# Substitutions in a minibinder against a DUF1801 protein

The starting design was a 64-residue minibinder that laid two helices across a mostly helical face of its target, a DUF1801 domain-containing protein from Alphaproteobacteria. Every structure and outcome here was computed, and none was measured in a laboratory.

Target sequence: MSELEPIFAALRPLFERHARSCVVTADSPTAYYLGTHEVRAKDGYRTSFGGVEIKKNYVSAHVIPVYVHPDMLAPLSAALVKRMQGKSCFNFAKVDAPLFAELGALIDAGAARFRADGRLSP

Starting design: DLDFPLEFYNFKGGPYADYYLMLAGLYAAYLRARAAGDEEAMRRLERAIRQAQAALDAEMRRQQ

Folding the sequences together gives this model.
Amino acid sequence: MSELEPIFAALRPLFERHARSCVVTADSPTAYYLGTHEVRAKDGYRTSFGGVEIKKNYVSAHVIPVYVHPDMLAPLSAALVKRMQGKSCFNFAKVDAPLFAELGALIDAGAARFRADGRLSP
Amino acid sequence: DLDFPLEFYNFKGGPYADYYLMLAGLYAAYLRARAAGDEEAMRRLERAIRQAQAALDAEMRRQQ
């Protein structure tokens, strides 16, 4: 927990910069999530863009565009890929500013892809 | 005790934008920890701020 707060504090602004293009779906001291403007007609479910959350042993960052567009993984450093769990989640247990900057670029690229898909506001 | 310059928040691009955003988040958390008297949180956040500042400085040197 104590080592996780700095990670969350560093990563949260990288998602917050996209709030205008998204819908804020969680905003607390331990979690910040963004949804898309895509709502399923069947059940009203809002699809996710991603976000960041403090977990028991790590901070988890979710970048849903890489799940939808796996080709976005190709240019990532081995170090960033090593932090992946599943298809769109990156887990961190310590502060690593250059690695977080790479994640920020990925988040920005994801926003651009989802905007081109028509899922986010311009 | 310097405030983080607001013009960095208006920075829309370039190789340094993510570093400035990270520093803004870290600094905000540091100020909250100070207001709460949480000395251990302050120390951890200061170390993270120093690391992020050093990484930004290194990135700036690479661009020159």

On the binder's first helix, Tyr19, Leu21, Met22 and Leu26 covered a largely nonpolar target patch that included Pro6, Ala10, Leu14, Ala97, Phe100 and Ala101, while Asp18 formed a salt bridge with target Arg17. The second helix ran from the target's N-terminus past its Val95 loop to its Pro98. Each design below made one substitution in the running best, initially the starting design, and was compared with it.

## The first helix and the loop before it

Y19V gave a large predicted loss. Binder Tyr19 had rested against target Ala97, Pro98 and Ala101, but with valine the binder could not be placed reliably. Valine is shorter, branches at its beta carbon and is less comfortable in a helix, so it probably could not replace the ring's broad surface.

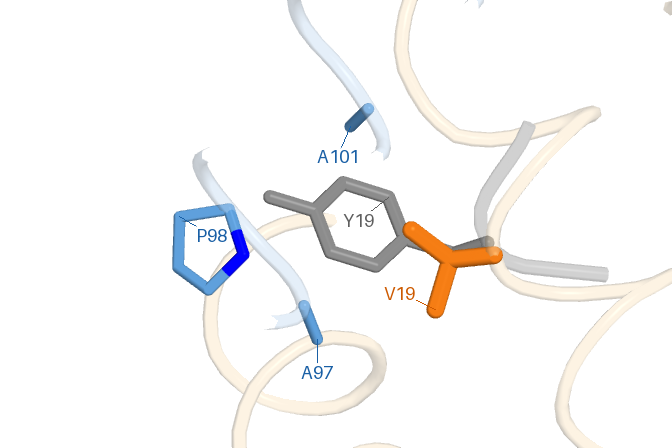
Y19V is overlaid on the earlier pose, with the old side chain in gray, the new one in orange, and target Ala97, Pro98 and Ala101 in blue. Here and below, any dashes link polar atoms that lie close in one sampled model; the description keeps to bonds found in a majority of the models.

K12G was strongly disfavored by the calculation. Lys12, in a binder loop, had only grazed target Arg17, yet the variant had no dependable pose. So slight a contact does not explain the result, although glycine may have made the loop too flexible.

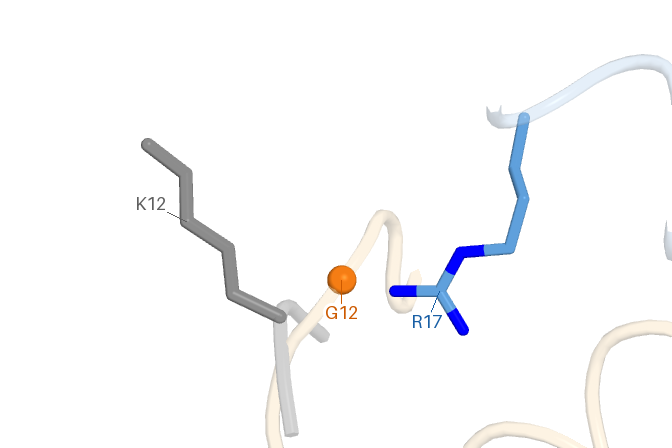
K12G is shown on the earlier pose beside target Arg17.

K12P was predicted to weaken binding greatly, and the binder's placement was again uncertain. Proline restricts the backbone whereas glycine frees it, so one inference fitting both designs is that each disturbed the loop's preferred shape.

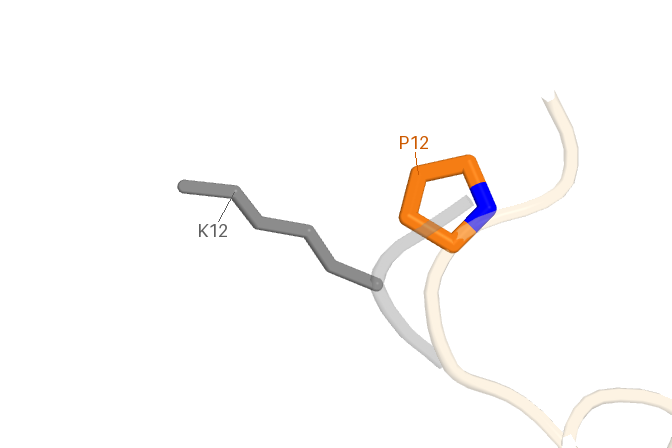
K12P is laid onto the earlier pose, with no target residue near enough to draw.

M22V was expected to hurt badly. From the first helix, Met22 had reached target Ala10, Leu14, Ala97, Phe100 and Ala101, spanning two target helices. No convincing complex emerged with valine, which is also nonpolar but presumably lacked methionine's reach and flexibility.

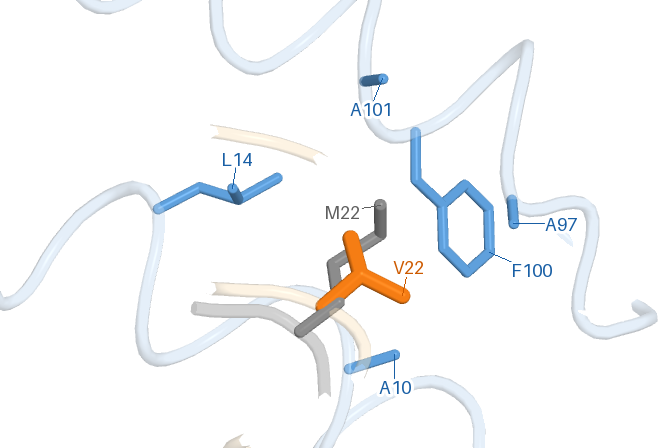
M22V is shown among target Ala10, Leu14, Ala97, Phe100 and Ala101.

## The second helix beside the target's Val95 loop

Q51M left the prediction essentially unchanged. Binder Gln51 had leaned on target Val95 and hydrogen-bonded to the backbone of Val95 and Ala97. Methionine only brushed Val95, which suggests that those bonds contributed little overall.

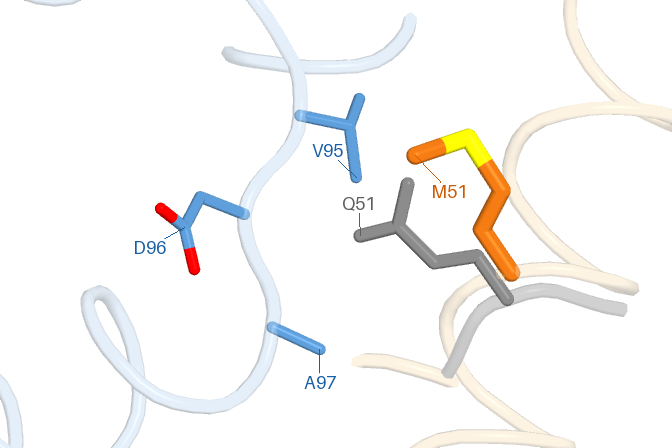
Q51M appears beside target Val95, Asp96 and Ala97.

Q51L was likewise neutral in the calculation, although leucine kept none of glutamine's contacts and made no lasting new one. An exposed hydrogen bond often earns little because water can satisfy the same groups. Gln51 stayed.

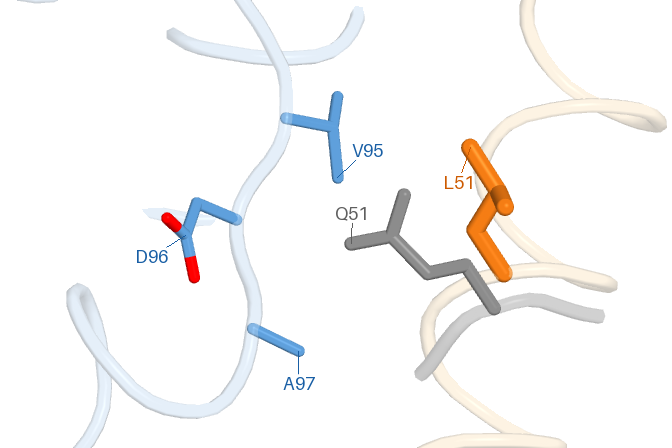
Q51L is drawn with target Val95, Asp96 and Ala97.

A52R brought a steep predicted loss. Binder Ala52 had made glancing contact with target Ala97, and the arginine variant could not be docked with confidence. A long, charged side chain may have been too much for this close, mostly nonpolar spot.

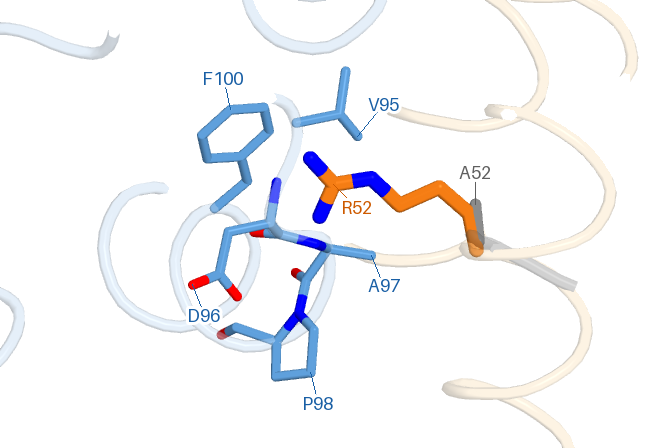
A52R is overlaid on the earlier pose near target Val95, Asp96, Ala97, Pro98 and Phe100.

## Along the first helix

L31E was favored by the calculation, and this design became the running best. Neither leucine nor glutamate at binder position 31 touched the target consistently, so the contacts offer no explanation. Glutamate might have suited the binder's own surface better, with its Arg34 about one helical turn away.

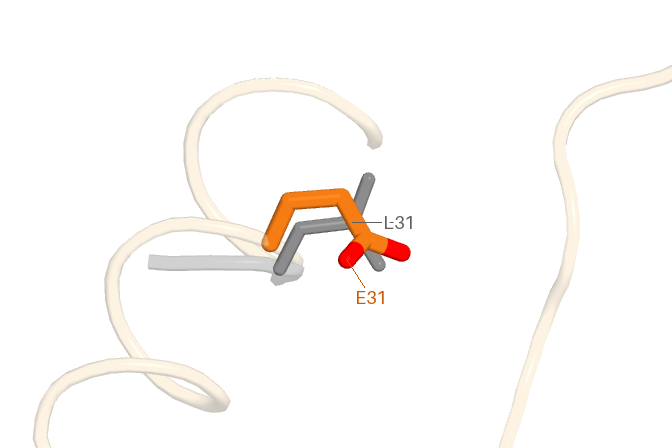
L31E is shown with no target residue close enough to include.

Y19Q, made with Glu31 in place, was predicted to weaken binding substantially. Glutamine still met target Ala101 but gave up Ala97 and Pro98, and binder Met22 also lost contact with target Ala97. A narrow, polar side chain seemed a poor replacement for a ring on this nonpolar surface.

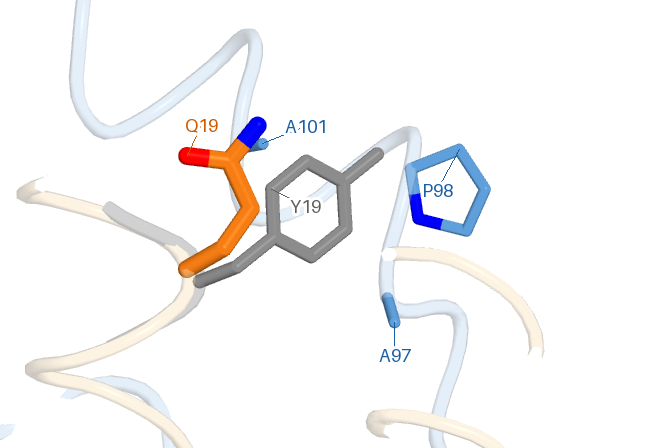
Y19Q is shown facing target Ala97, Pro98 and Ala101.

The calculation heavily disfavored L26R. Binder Leu26 had nestled against target Pro6 and Ala10, whereas arginine left the complex poorly defined. Neither target side chain can pair with a charge, so burying one there was probably costly.

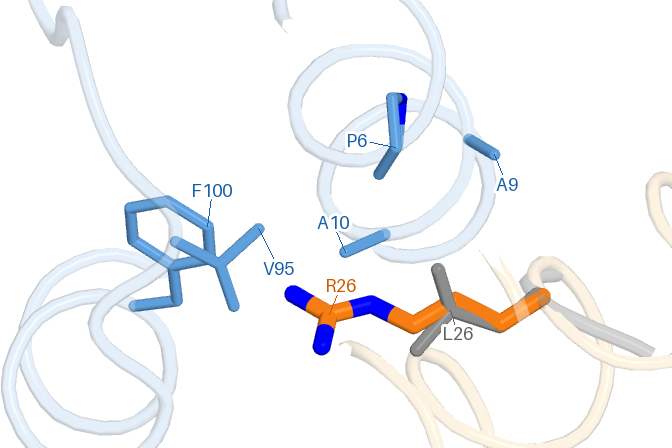
L26R is placed on the earlier pose with target Pro6, Ala9, Ala10, Val95 and Phe100.

Y19R was expected to hurt severely. No trustworthy pose remained in which to look for tyrosine's former contacts with target Ala97, Pro98 and Ala101. Arginine has ample length, so together with valine and glutamine it pointed to a need for a flat, largely nonpolar surface at binder position 19.

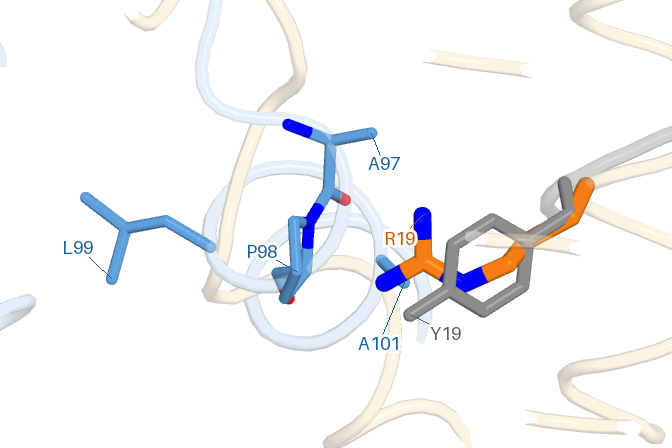
Y19R is superimposed on the earlier pose beside target Ala97, Pro98, Leu99 and Ala101.

## Polar positions on the second helix

R44L made no appreciable predicted difference. Binder Arg44 had lain against target Ser2 and Glu3 and hydrogen-bonded to the Ser2 backbone. Leucine instead met target Met1 and Glu3, while binder Ala41 also picked up Met1. The new packing may have offset the lost bond, and Arg44 was retained.

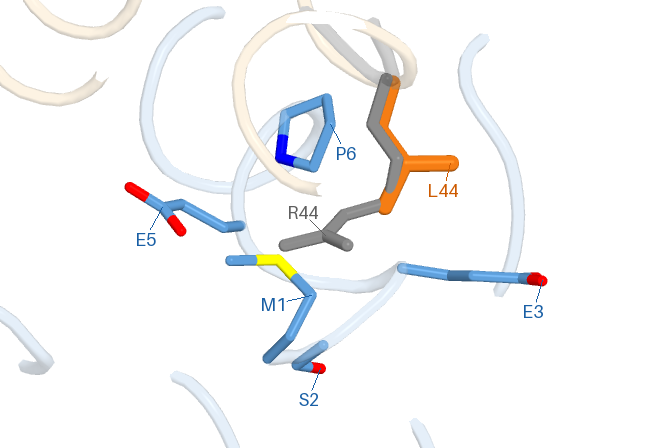
R44L is shown with target Met1, Ser2, Glu3, Glu5 and Pro6.

R47K was neither favored nor disfavored, and it was not carried forward. The substitution preserved the positive charge at a binder position where neither side chain held a steady contact with the target.

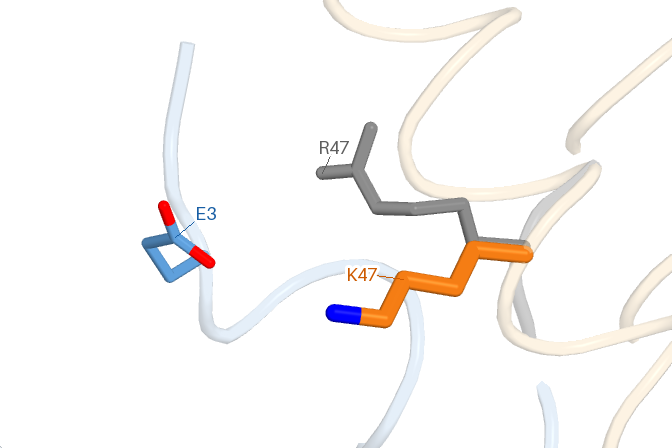
R47K is drawn near target Glu3.

Q51E was a plain predicted loss. Glutamate only skimmed target Val95 and lacked glutamine's hydrogen bonds to the Val95 and Ala97 backbone. Because methionine and leucine had shed those bonds without penalty, the likelier cause was the negative charge, placed near backbone carbonyls and target Asp96.

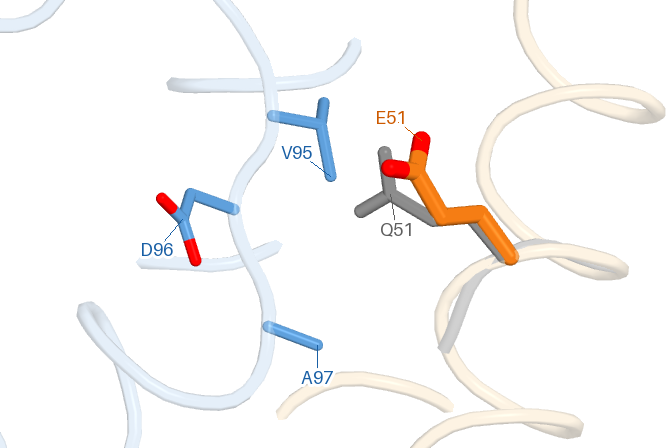
Q51E appears alongside target Val95, Asp96 and Ala97.

## Where the helices meet the nonpolar patch and its rim

A28R was predicted to strengthen binding, and it joined Glu31 in the running best. Ala28, on the binder's first helix, had made no regular target contact, but arginine reached target Glu16 and formed a salt bridge. It also approached the positively charged target Arg12, though the attraction apparently outweighed that repulsion.

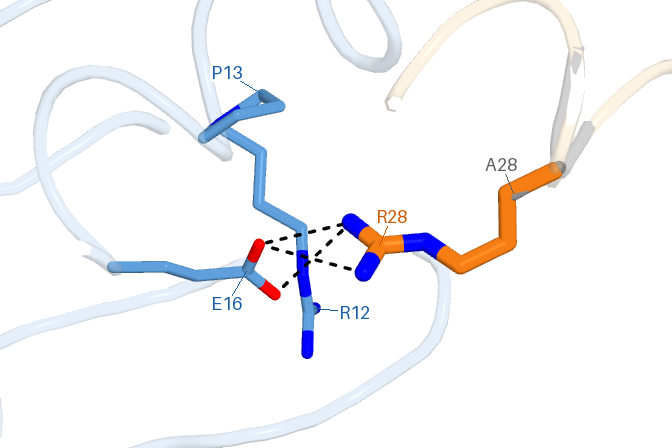
A28R is shown with target Arg12, Pro13 and Glu16.

L26E produced a large predicted loss. Leucine's fit against target Pro6 and Ala10 gave way to a complex with no reliable arrangement. Both charges had now fared poorly at binder position 26, consistent with a site that needed a nonpolar side chain.

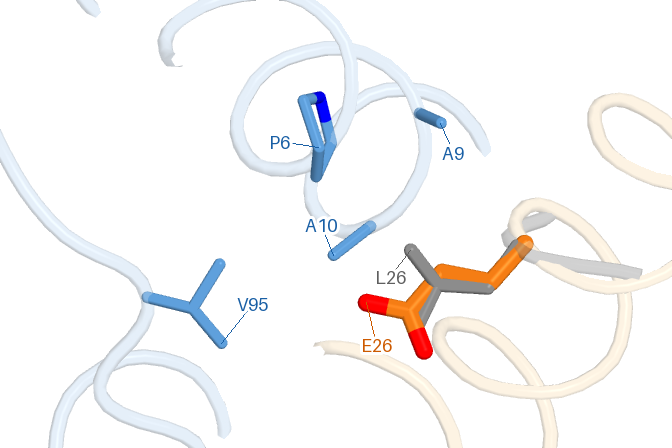
L26E is overlaid on the earlier pose among target Pro6, Ala9, Ala10 and Val95.

A52V was expected to help, and it was kept. On the second helix, valine settled against target Ala97, which alanine had scarcely reached. Meanwhile binder Tyr19 lost contact with target Pro98, and binder Met22 with target Leu14. A little extra nonpolar bulk seemed to fill a space that could not accommodate arginine.

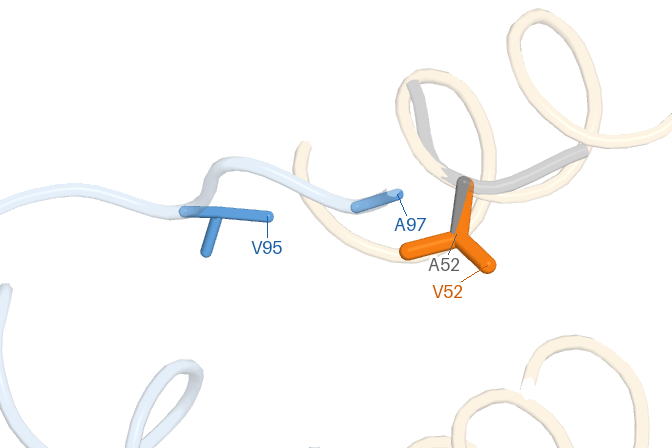
A52V is drawn beside target Val95 and Ala97.

## The interface as a whole

The best design overall combined L31E+A28R+A52V. The calculation strongly favored it over the starting design, and its interface was predicted with confidence.

Final design: DLDFPLEFYNFKGGPYADYYLMLAGLYRAYERARAAGDEEAMRRLERAIRQVQAALDAEMRRQQ

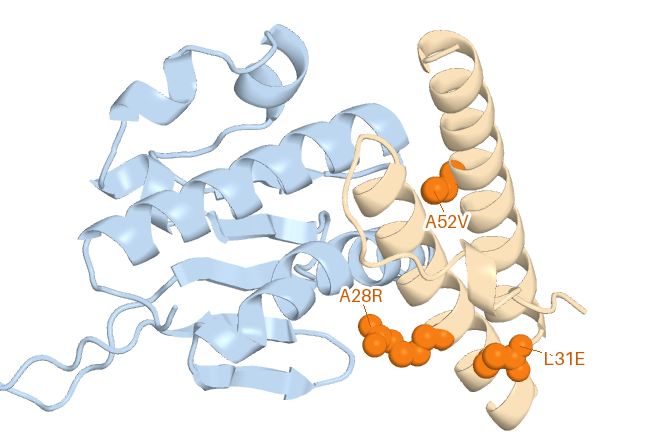
The final complex is shown with the target in pale blue, the binder in pale orange, and binder Arg28, Glu31 and Val52 as orange spheres.

Against this target, the predictions favored a well-fitted nonpolar face on the binder's first helix: an aromatic ring at position 19, a long, flexible side chain at 22 and leucine at 26. Binder Asp18 and Leu21 also sat in the interface, but were never varied. Around that core, the calculation preferred a modest nonpolar side chain at 52, an arginine at 28 within reach of target Glu16, and glutamate over leucine at 31. Positions 44 and 47 each tolerated the one substitution tried, and 51 accepted both uncharged replacements.

The predictions argued against valine at binder position 19 or 22, glutamine or arginine at 19, either charge at 26, glutamate at 51 and arginine at 52. They also favored keeping Lys12 over glycine or proline, even though that loop residue hardly met the target.